Q: A glutamate on a target loop sits among arginine and hydrophobic side chains from two binder helices. The target is an AraC family transcriptional regulator from Nostoc sp., possibly just one domain.

Its sequence is: MGRSLYFRPNEIQRLHHAKAILNQTLHNPPSLLNLAKEIGLNDFKLKRGFREVFGTTVFGYVQSLRLEQAQRLLRDTNFTVAEISSQVGYESIGHFRYLFKRQFGITPREYRQQKYL

The starting minibinder, 86 residues long, is: SKEEKILALEDEIDDLQDQYFQVESKVYQLRQEIARLRAADGGKASPGNQKEIAKLEKIINKYRKKLDKIGAKIEKAMDKLAKVKQ

Structure prediction before any mutation:
Amino acid sequence: MGRSLYFRPNEIQRLHHAKAILNQTLHNPPSLLNLAKEIGLNDFKLKRGFREVFGTTVFGYVQSLRLEQAQRLLRDTNFTVAEISSQVGYESIGHFRYLFKRQFGITPREYRQQKYL
Amino acid sequence: SKEEKILALEDEIDDLQDQYFQVESKVYQLRQEIARLRAADGGKASPGNQKEIAKLEKIINKYRKKLDKIGAKIEKAMDKLAKVKQ
Repeated sequence: MGRSLYFRPNEIQRLHHAKAILNQTLHNPPSLLNLAKEIGLNDFKLKRGFREVFGTTVFGYVQSLRLEQAQRLLRDTNFTVAEISSQVGYESIGHFRYLFKRQFGITPREYRQQKYL
Repeated sequence: SKEEKILALEDEIDDLQDQYFQVESKVYQLRQEIARLRAADGGKASPGNQKEIAKLEKIINKYRKKLDKIGAKIEKAMDKLAKVKQ
């Protein structure tokens, strides 16, 4: 059974370019429209392709990067949860706490407490 | 179908996240402008720059309230998605 190509090789390369742009713009990522324009794909191909290639949405990827940075700061510093939330780019600490727990299974406070056990 | 519900919720979350980050980007830009105005004054409180900073802070507060509303919609959609996947 020959397998369907979901995206052409140059389109896959453009999706990797989108990911690289997001890595460099974590605090101020571009809109979906501007990202699509920059990499030369339409909005639909960007959204679907990013899910197909990377297994997450465009901004789900950004959130995952921010949350991983927050996790490192919780481990390596004495900054408060509020300070860390702001440092990784969140304007809403409530939303940050929700996303952190969703990704790691525990709250930022619980994560920090584990390092003292 | 279960599959159709999952795809619809994922699309809703994606669109809401795009909106969220667009508003967040506006706040980031306004904070950079406030920082520029404060640096130009050398820490002094010129009346013109103080007025402009206060105006920008008002706009930031409006955007922060919008972020809270969009964030709540994202959280609700994510909770729905988790329940559908159970």

How should I read your answers?

A: All structures and binding effects here are computed, not observed. Each variant is a mutated binder, compared with the parent sequence, meaning the best design so far.

Q: Should I expect Phe21Lys to boost binding?

A: No, expect essentially no change. Phe21, on the binder's first helix, rests against the target's Pro29, Phe59, Val62, Gln63 and Arg66. Lysine leaves the last three, but reaches Pro30 and Ser31 and hydrogen-bonds to the Pro29 backbone, which may compensate. Phenylalanine stays.

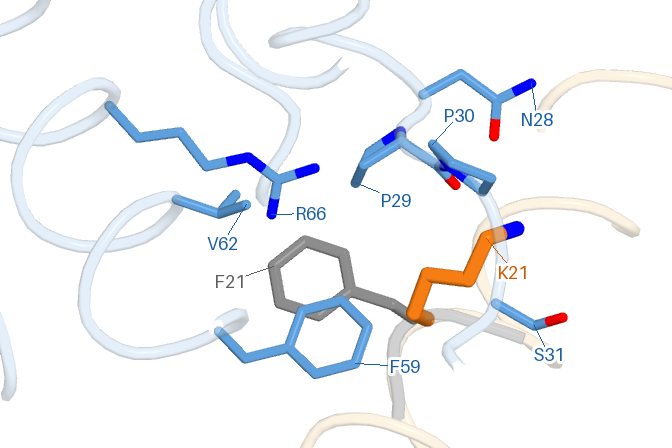
Phe21Lys near the target's Pro29, Phe59 and Arg66, with the old side chain gray, the new one orange and target residues blue. The close-ups each come from a single predicted structure, whose polar contacts are dashed; the description keeps to bonds found in a majority of the models.

Q: Sort Ile74His into one of three bins: stronger binder, weaker binder, or no change.

A: No change is predicted. Isoleucine, on the second helix, lies against the target's His95. Histidine keeps that contact and adds a hydrogen bond, perhaps only repaying the cost of shielding a polar group from water. It is not kept.

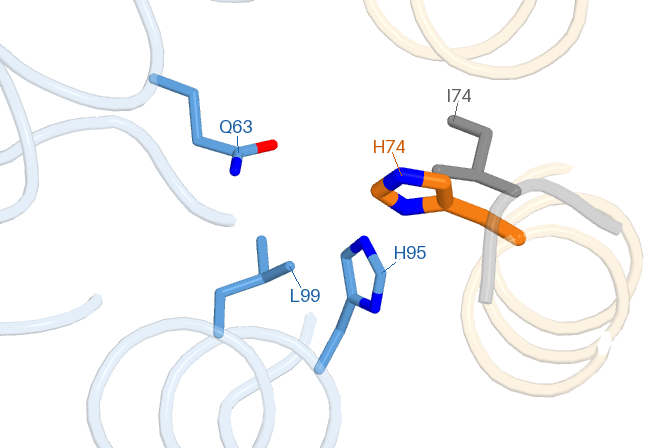
Ile74His with the target's His95 and Leu99.

Q: Does binding get worse or better with Asp14Glu?

A: Better, most likely. Both acids pair with the target's Arg51 and touch Thr57 from the first helix, but glutamate also reaches Leu32 and Lys47. Its extra carbon may let the charge settle more comfortably. This variant becomes the parent sequence.

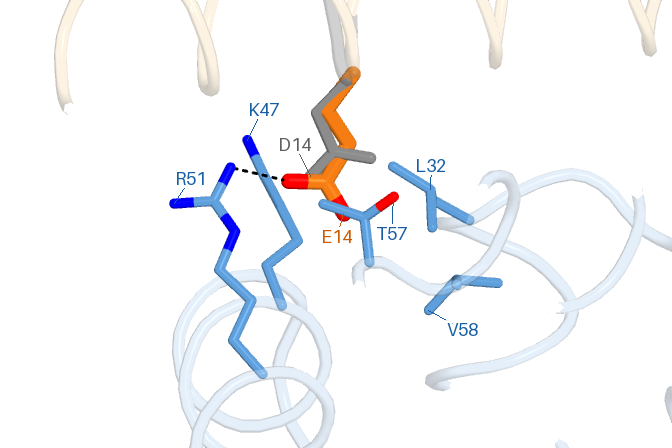
Asp14Glu among the target's Leu32, Lys47, Arg51 and Thr57.

Q: Judge the Asp18Met variant: does binding drop?

A: Yes, it is predicted to drop sharply. Asp18, a turn along the same helix, hydrogen-bonds to the backbone of the target's Leu32. Methionine still touches Leu32 and Phe59 and adds Val58, but loses that bond. The binder shifts, and its Tyr20, Val27 and Tyr28 leave the target's His95, Glu91 and Asn28, respectively. A polar group here seems to help position the helix, so aspartate stays.

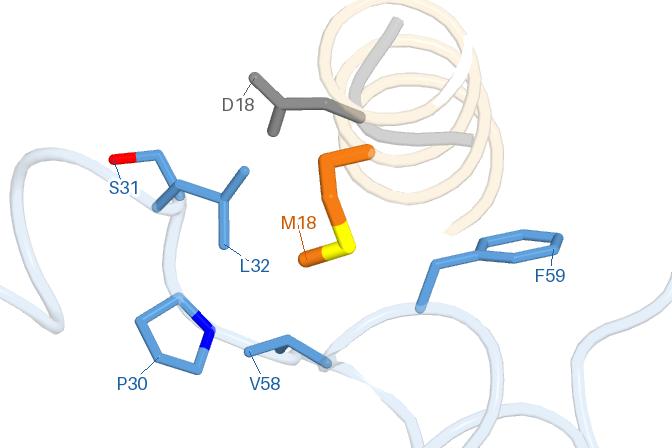
Asp18Met beside the target's Leu32, Val58 and Phe59.

Q: Evaluate Tyr28Leu against the parent sequence.

A: It probably matches the parent. Tyrosine, farther down the first helix, leans on the target's loop residues His27 and Asn28, while leucine touches only Asn28. The ring's extra reach apparently adds little, and the parent is unchanged.

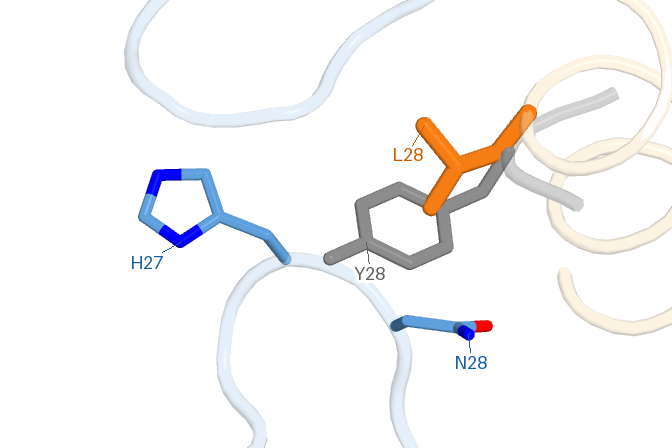
Tyr28Leu next to the target's His27 and Asn28.

Q: Which way does Gln22His move binding?

A: Neither way, by prediction. Glutamine on the first helix touches the target's Ser31, whereas histidine finds no lasting partner. That contact looks dispensable, though glutamine remains.

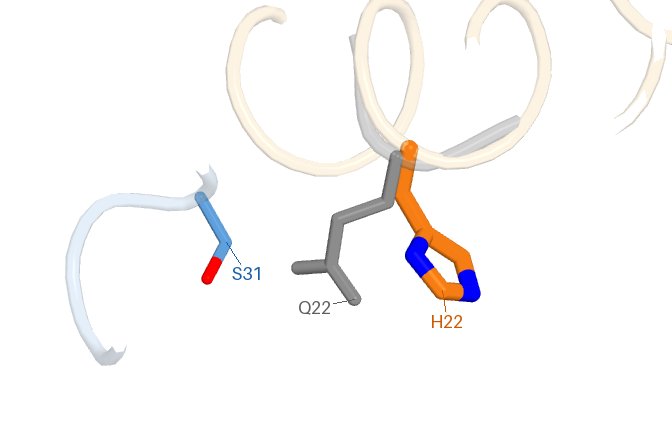
Gln22His near the target's Ser31.

Q: Should I expect Asp18Glu to strengthen binding?

A: Yes, a boost is likely. Glutamate gives up the hydrogen bond to the target's Leu32 backbone, stays against Leu32 and Phe59, and forms a salt bridge with Lys47. The binder's Gln17 and Gln22 lose contacts with the target's Phe59 and Ser31. The longer side chain may simply offer a better polar fit. The parent sequence now carries Asp14Glu+Asp18Glu.

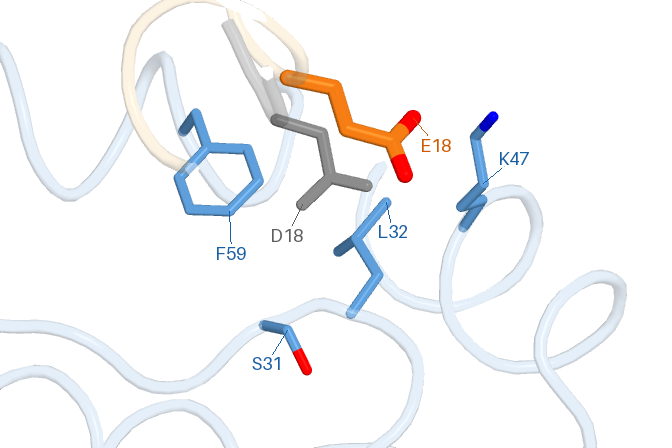
Asp18Glu with the target's Leu32, Lys47 and Phe59.

Q: Where does Ser25Leu belong: stronger, weaker or unchanged?

A: Weaker, as modelled. This first-helix serine hydrogen-bonds to the target's Asn28. Leucine has no polar group to offer and only grazes that residue, which probably explains the decline. Serine is retained.

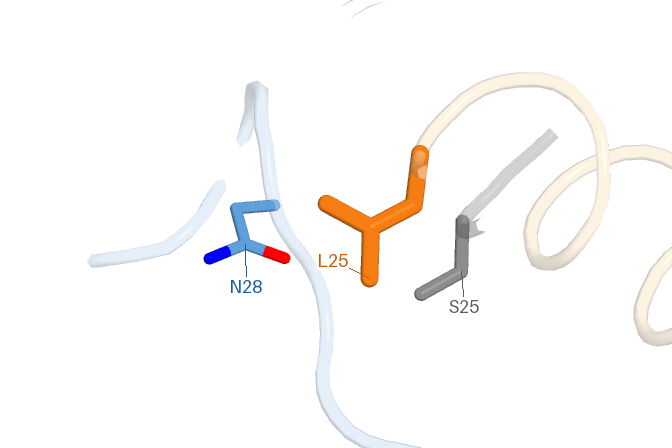
Ser25Leu facing the target's Asn28.

Q: Is binding worse or better with Glu75Met?

A: Worse, most likely. From the second helix, Glu75 nestles against the target's His95 and Tyr98, hydrogen-bonding to His95 and, through its own backbone, to Tyr98. Methionine keeps only the packing with Tyr98, and the binder's Asp79 stops packing against that ring. The acid appears to organize this patch, and it stays.

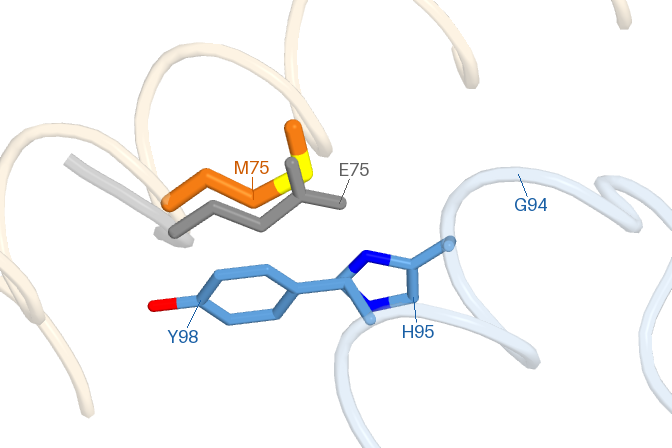
Glu75Met beside the target's His95 and Tyr98.

Q: Does binding drop with Gln29His?

A: No, it is expected to hold steady. Gln29, on the first helix, has no consistent target partner, while histidine hydrogen-bonds to the target's Asn28. An exposed bond competes with water and may be worth little. The mutation is left behind.

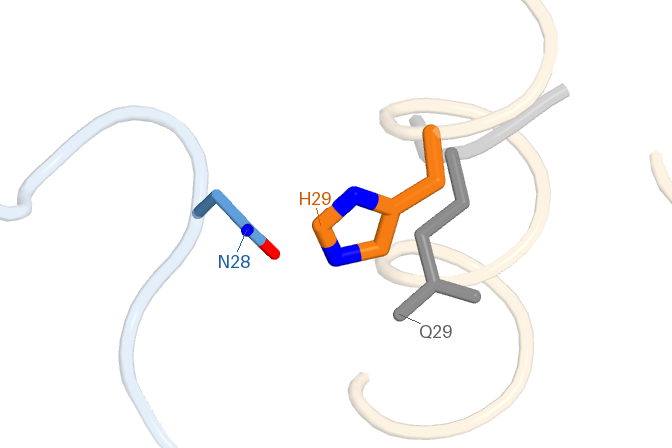
Gln29His near the target's Asn28.

Q: How does Arg31Lys compare with the parent sequence?

A: It probably performs about equally. Either side chain forms a salt bridge from the first helix to the target's Glu91, the loop glutamate you mentioned. The binder's Arg64 loses its bond to that residue's backbone, at no evident cost. Either positive group seems adequate, and arginine stays.

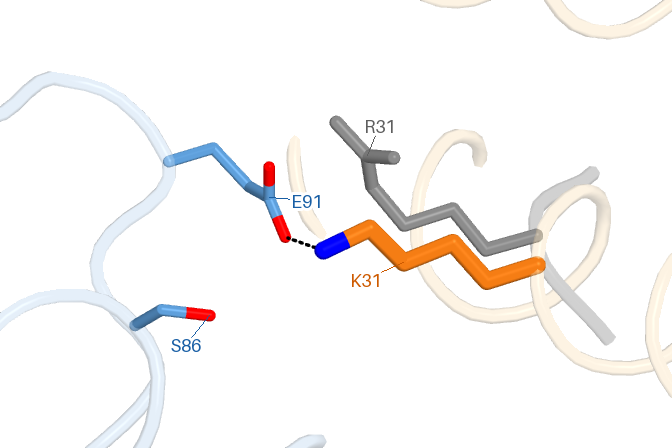
Arg31Lys with the target's Ser86 and Glu91.

Q: In which direction does Glu14Lys take binding?

A: Steeply downward, in the prediction. Lysine still touches the target's Thr57, but the salt bridge to Arg51 disappears. The binder's Glu18 and Phe21 also lose contact with the target's Leu32 and Pro29. A positive charge near the target's Arg51 and Lys47 plausibly turns attraction into repulsion. Glutamate is kept.

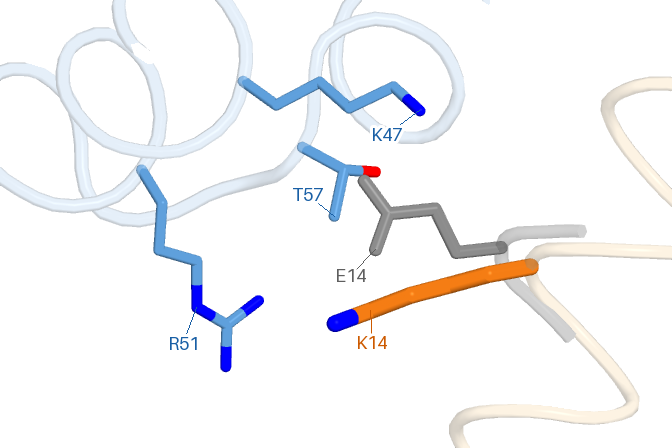
Glu14Lys near the target's Lys47, Arg51 and Thr57.

Q: Should I expect a boost from Arg64His?

A: No, expect much the same binding. Arginine, on the second helix, makes a salt bridge with the target's Glu91 and bonds to its backbone. Histidine replaces these with a hydrogen bond to Glu91, and the binder's Asp68 loses its bond to the target's Ser92. The binder's Arg31 may supply enough charge here. The parent stands.

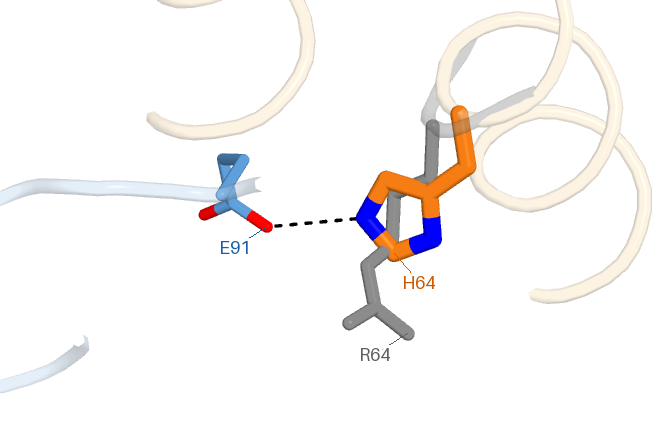
Arg64His facing the target's Glu91.

Q: Is Glu10Asp a stronger binder, a weaker one, or neither?

A: Neither, as computed. Both acids, early in the first helix, only brush the target's Arg51, so shortening the side chain has little to disturb. Glutamate remains.

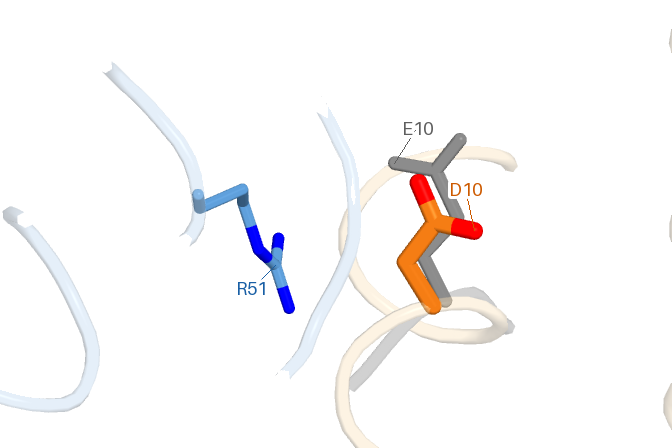
Glu10Asp near the target's Arg51.

Q: Does Ile74Phe make binding worse or better?

A: Most likely neither. The ring keeps isoleucine's contact with the target's His95 and extends to Leu99. However, the binder's Met78 loses Leu99, its Asp79 stops packing on the target's Tyr98, and its Asp68 parts from the target's Ser92. The added bulk seems to redistribute contacts, and isoleucine stays.

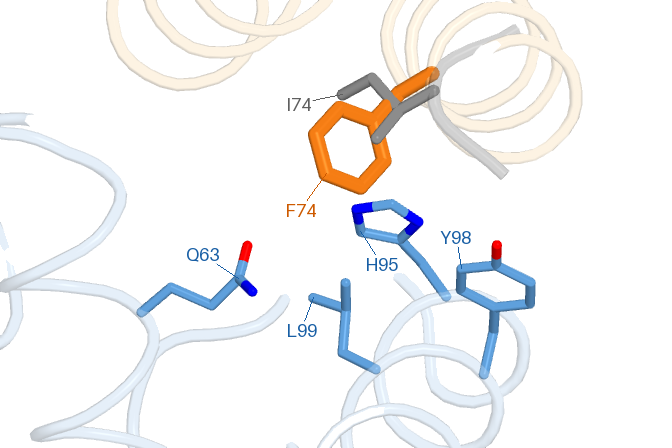
Ile74Phe with the target's His95, Tyr98 and Leu99.

Q: Judge Glu18Asn: does binding fall?

A: No, it should hold steady in the model. Asparagine gives up the salt bridge to the target's Lys47, but hydrogen-bonds to the Leu32 backbone and still lies against Leu32 and Phe59. Charge therefore looks optional here when another polar link is available. The contacts do not explain why aspartate, which makes that same bond, trails glutamate. The parent keeps glutamate.

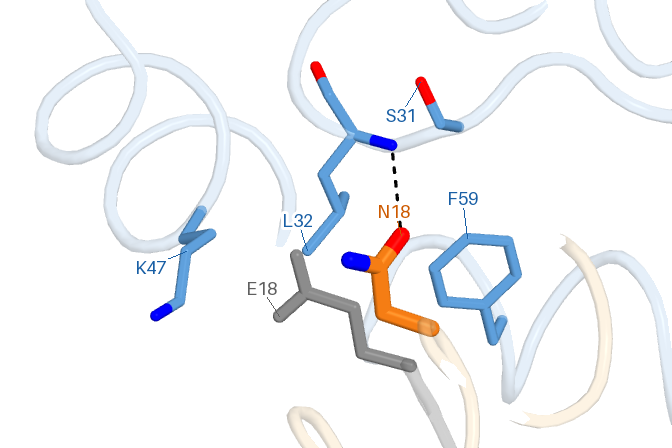
Glu18Asn among the target's Leu32, Lys47 and Phe59.

Q: Which design comes out best overall?

A: Asp14Glu+Asp18Glu, which is predicted to bind far better than the starting design, with a confidently modelled interface.

Its sequence is: SKEEKILALEDEIEDLQEQYFQVESKVYQLRQEIARLRAADGGKASPGNQKEIAKLEKIINKYRKKLDKIGAKIEKAMDKLAKVKQ

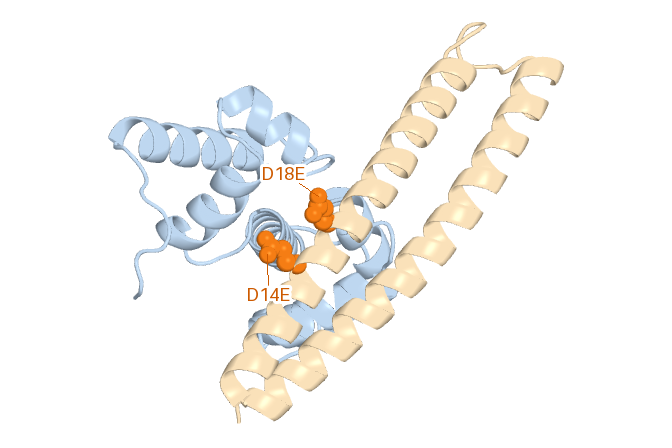
The final complex, with the target pale blue, the binder pale orange and the side chains that differ from the start as orange spheres.

Q: What does this target want from a binder?

A: The predictions favor an acid at binder position 14, with glutamate ahead of aspartate, to meet the target's Arg51. At binder position 18 they favor glutamate or asparagine, linking to the target's Lys47 or Leu32 backbone. They also favor the binder's Ser25 bonding to the target's Asn28, and its Glu75 against the target's His95 and Tyr98.

Other contacts look more forgiving. Binder position 21 accepts phenylalanine or lysine, and 74 accepts isoleucine, histidine or phenylalanine. Around the target's Glu91, either lysine at binder position 31 or histidine at 64 can replace arginine. The mutations tried at binder positions 10, 22, 28 and 29 make little predicted difference.

The predictions argue against a positive charge at binder position 14, and against replacing the polar side chains at 18, 25 or 75 with hydrophobic ones.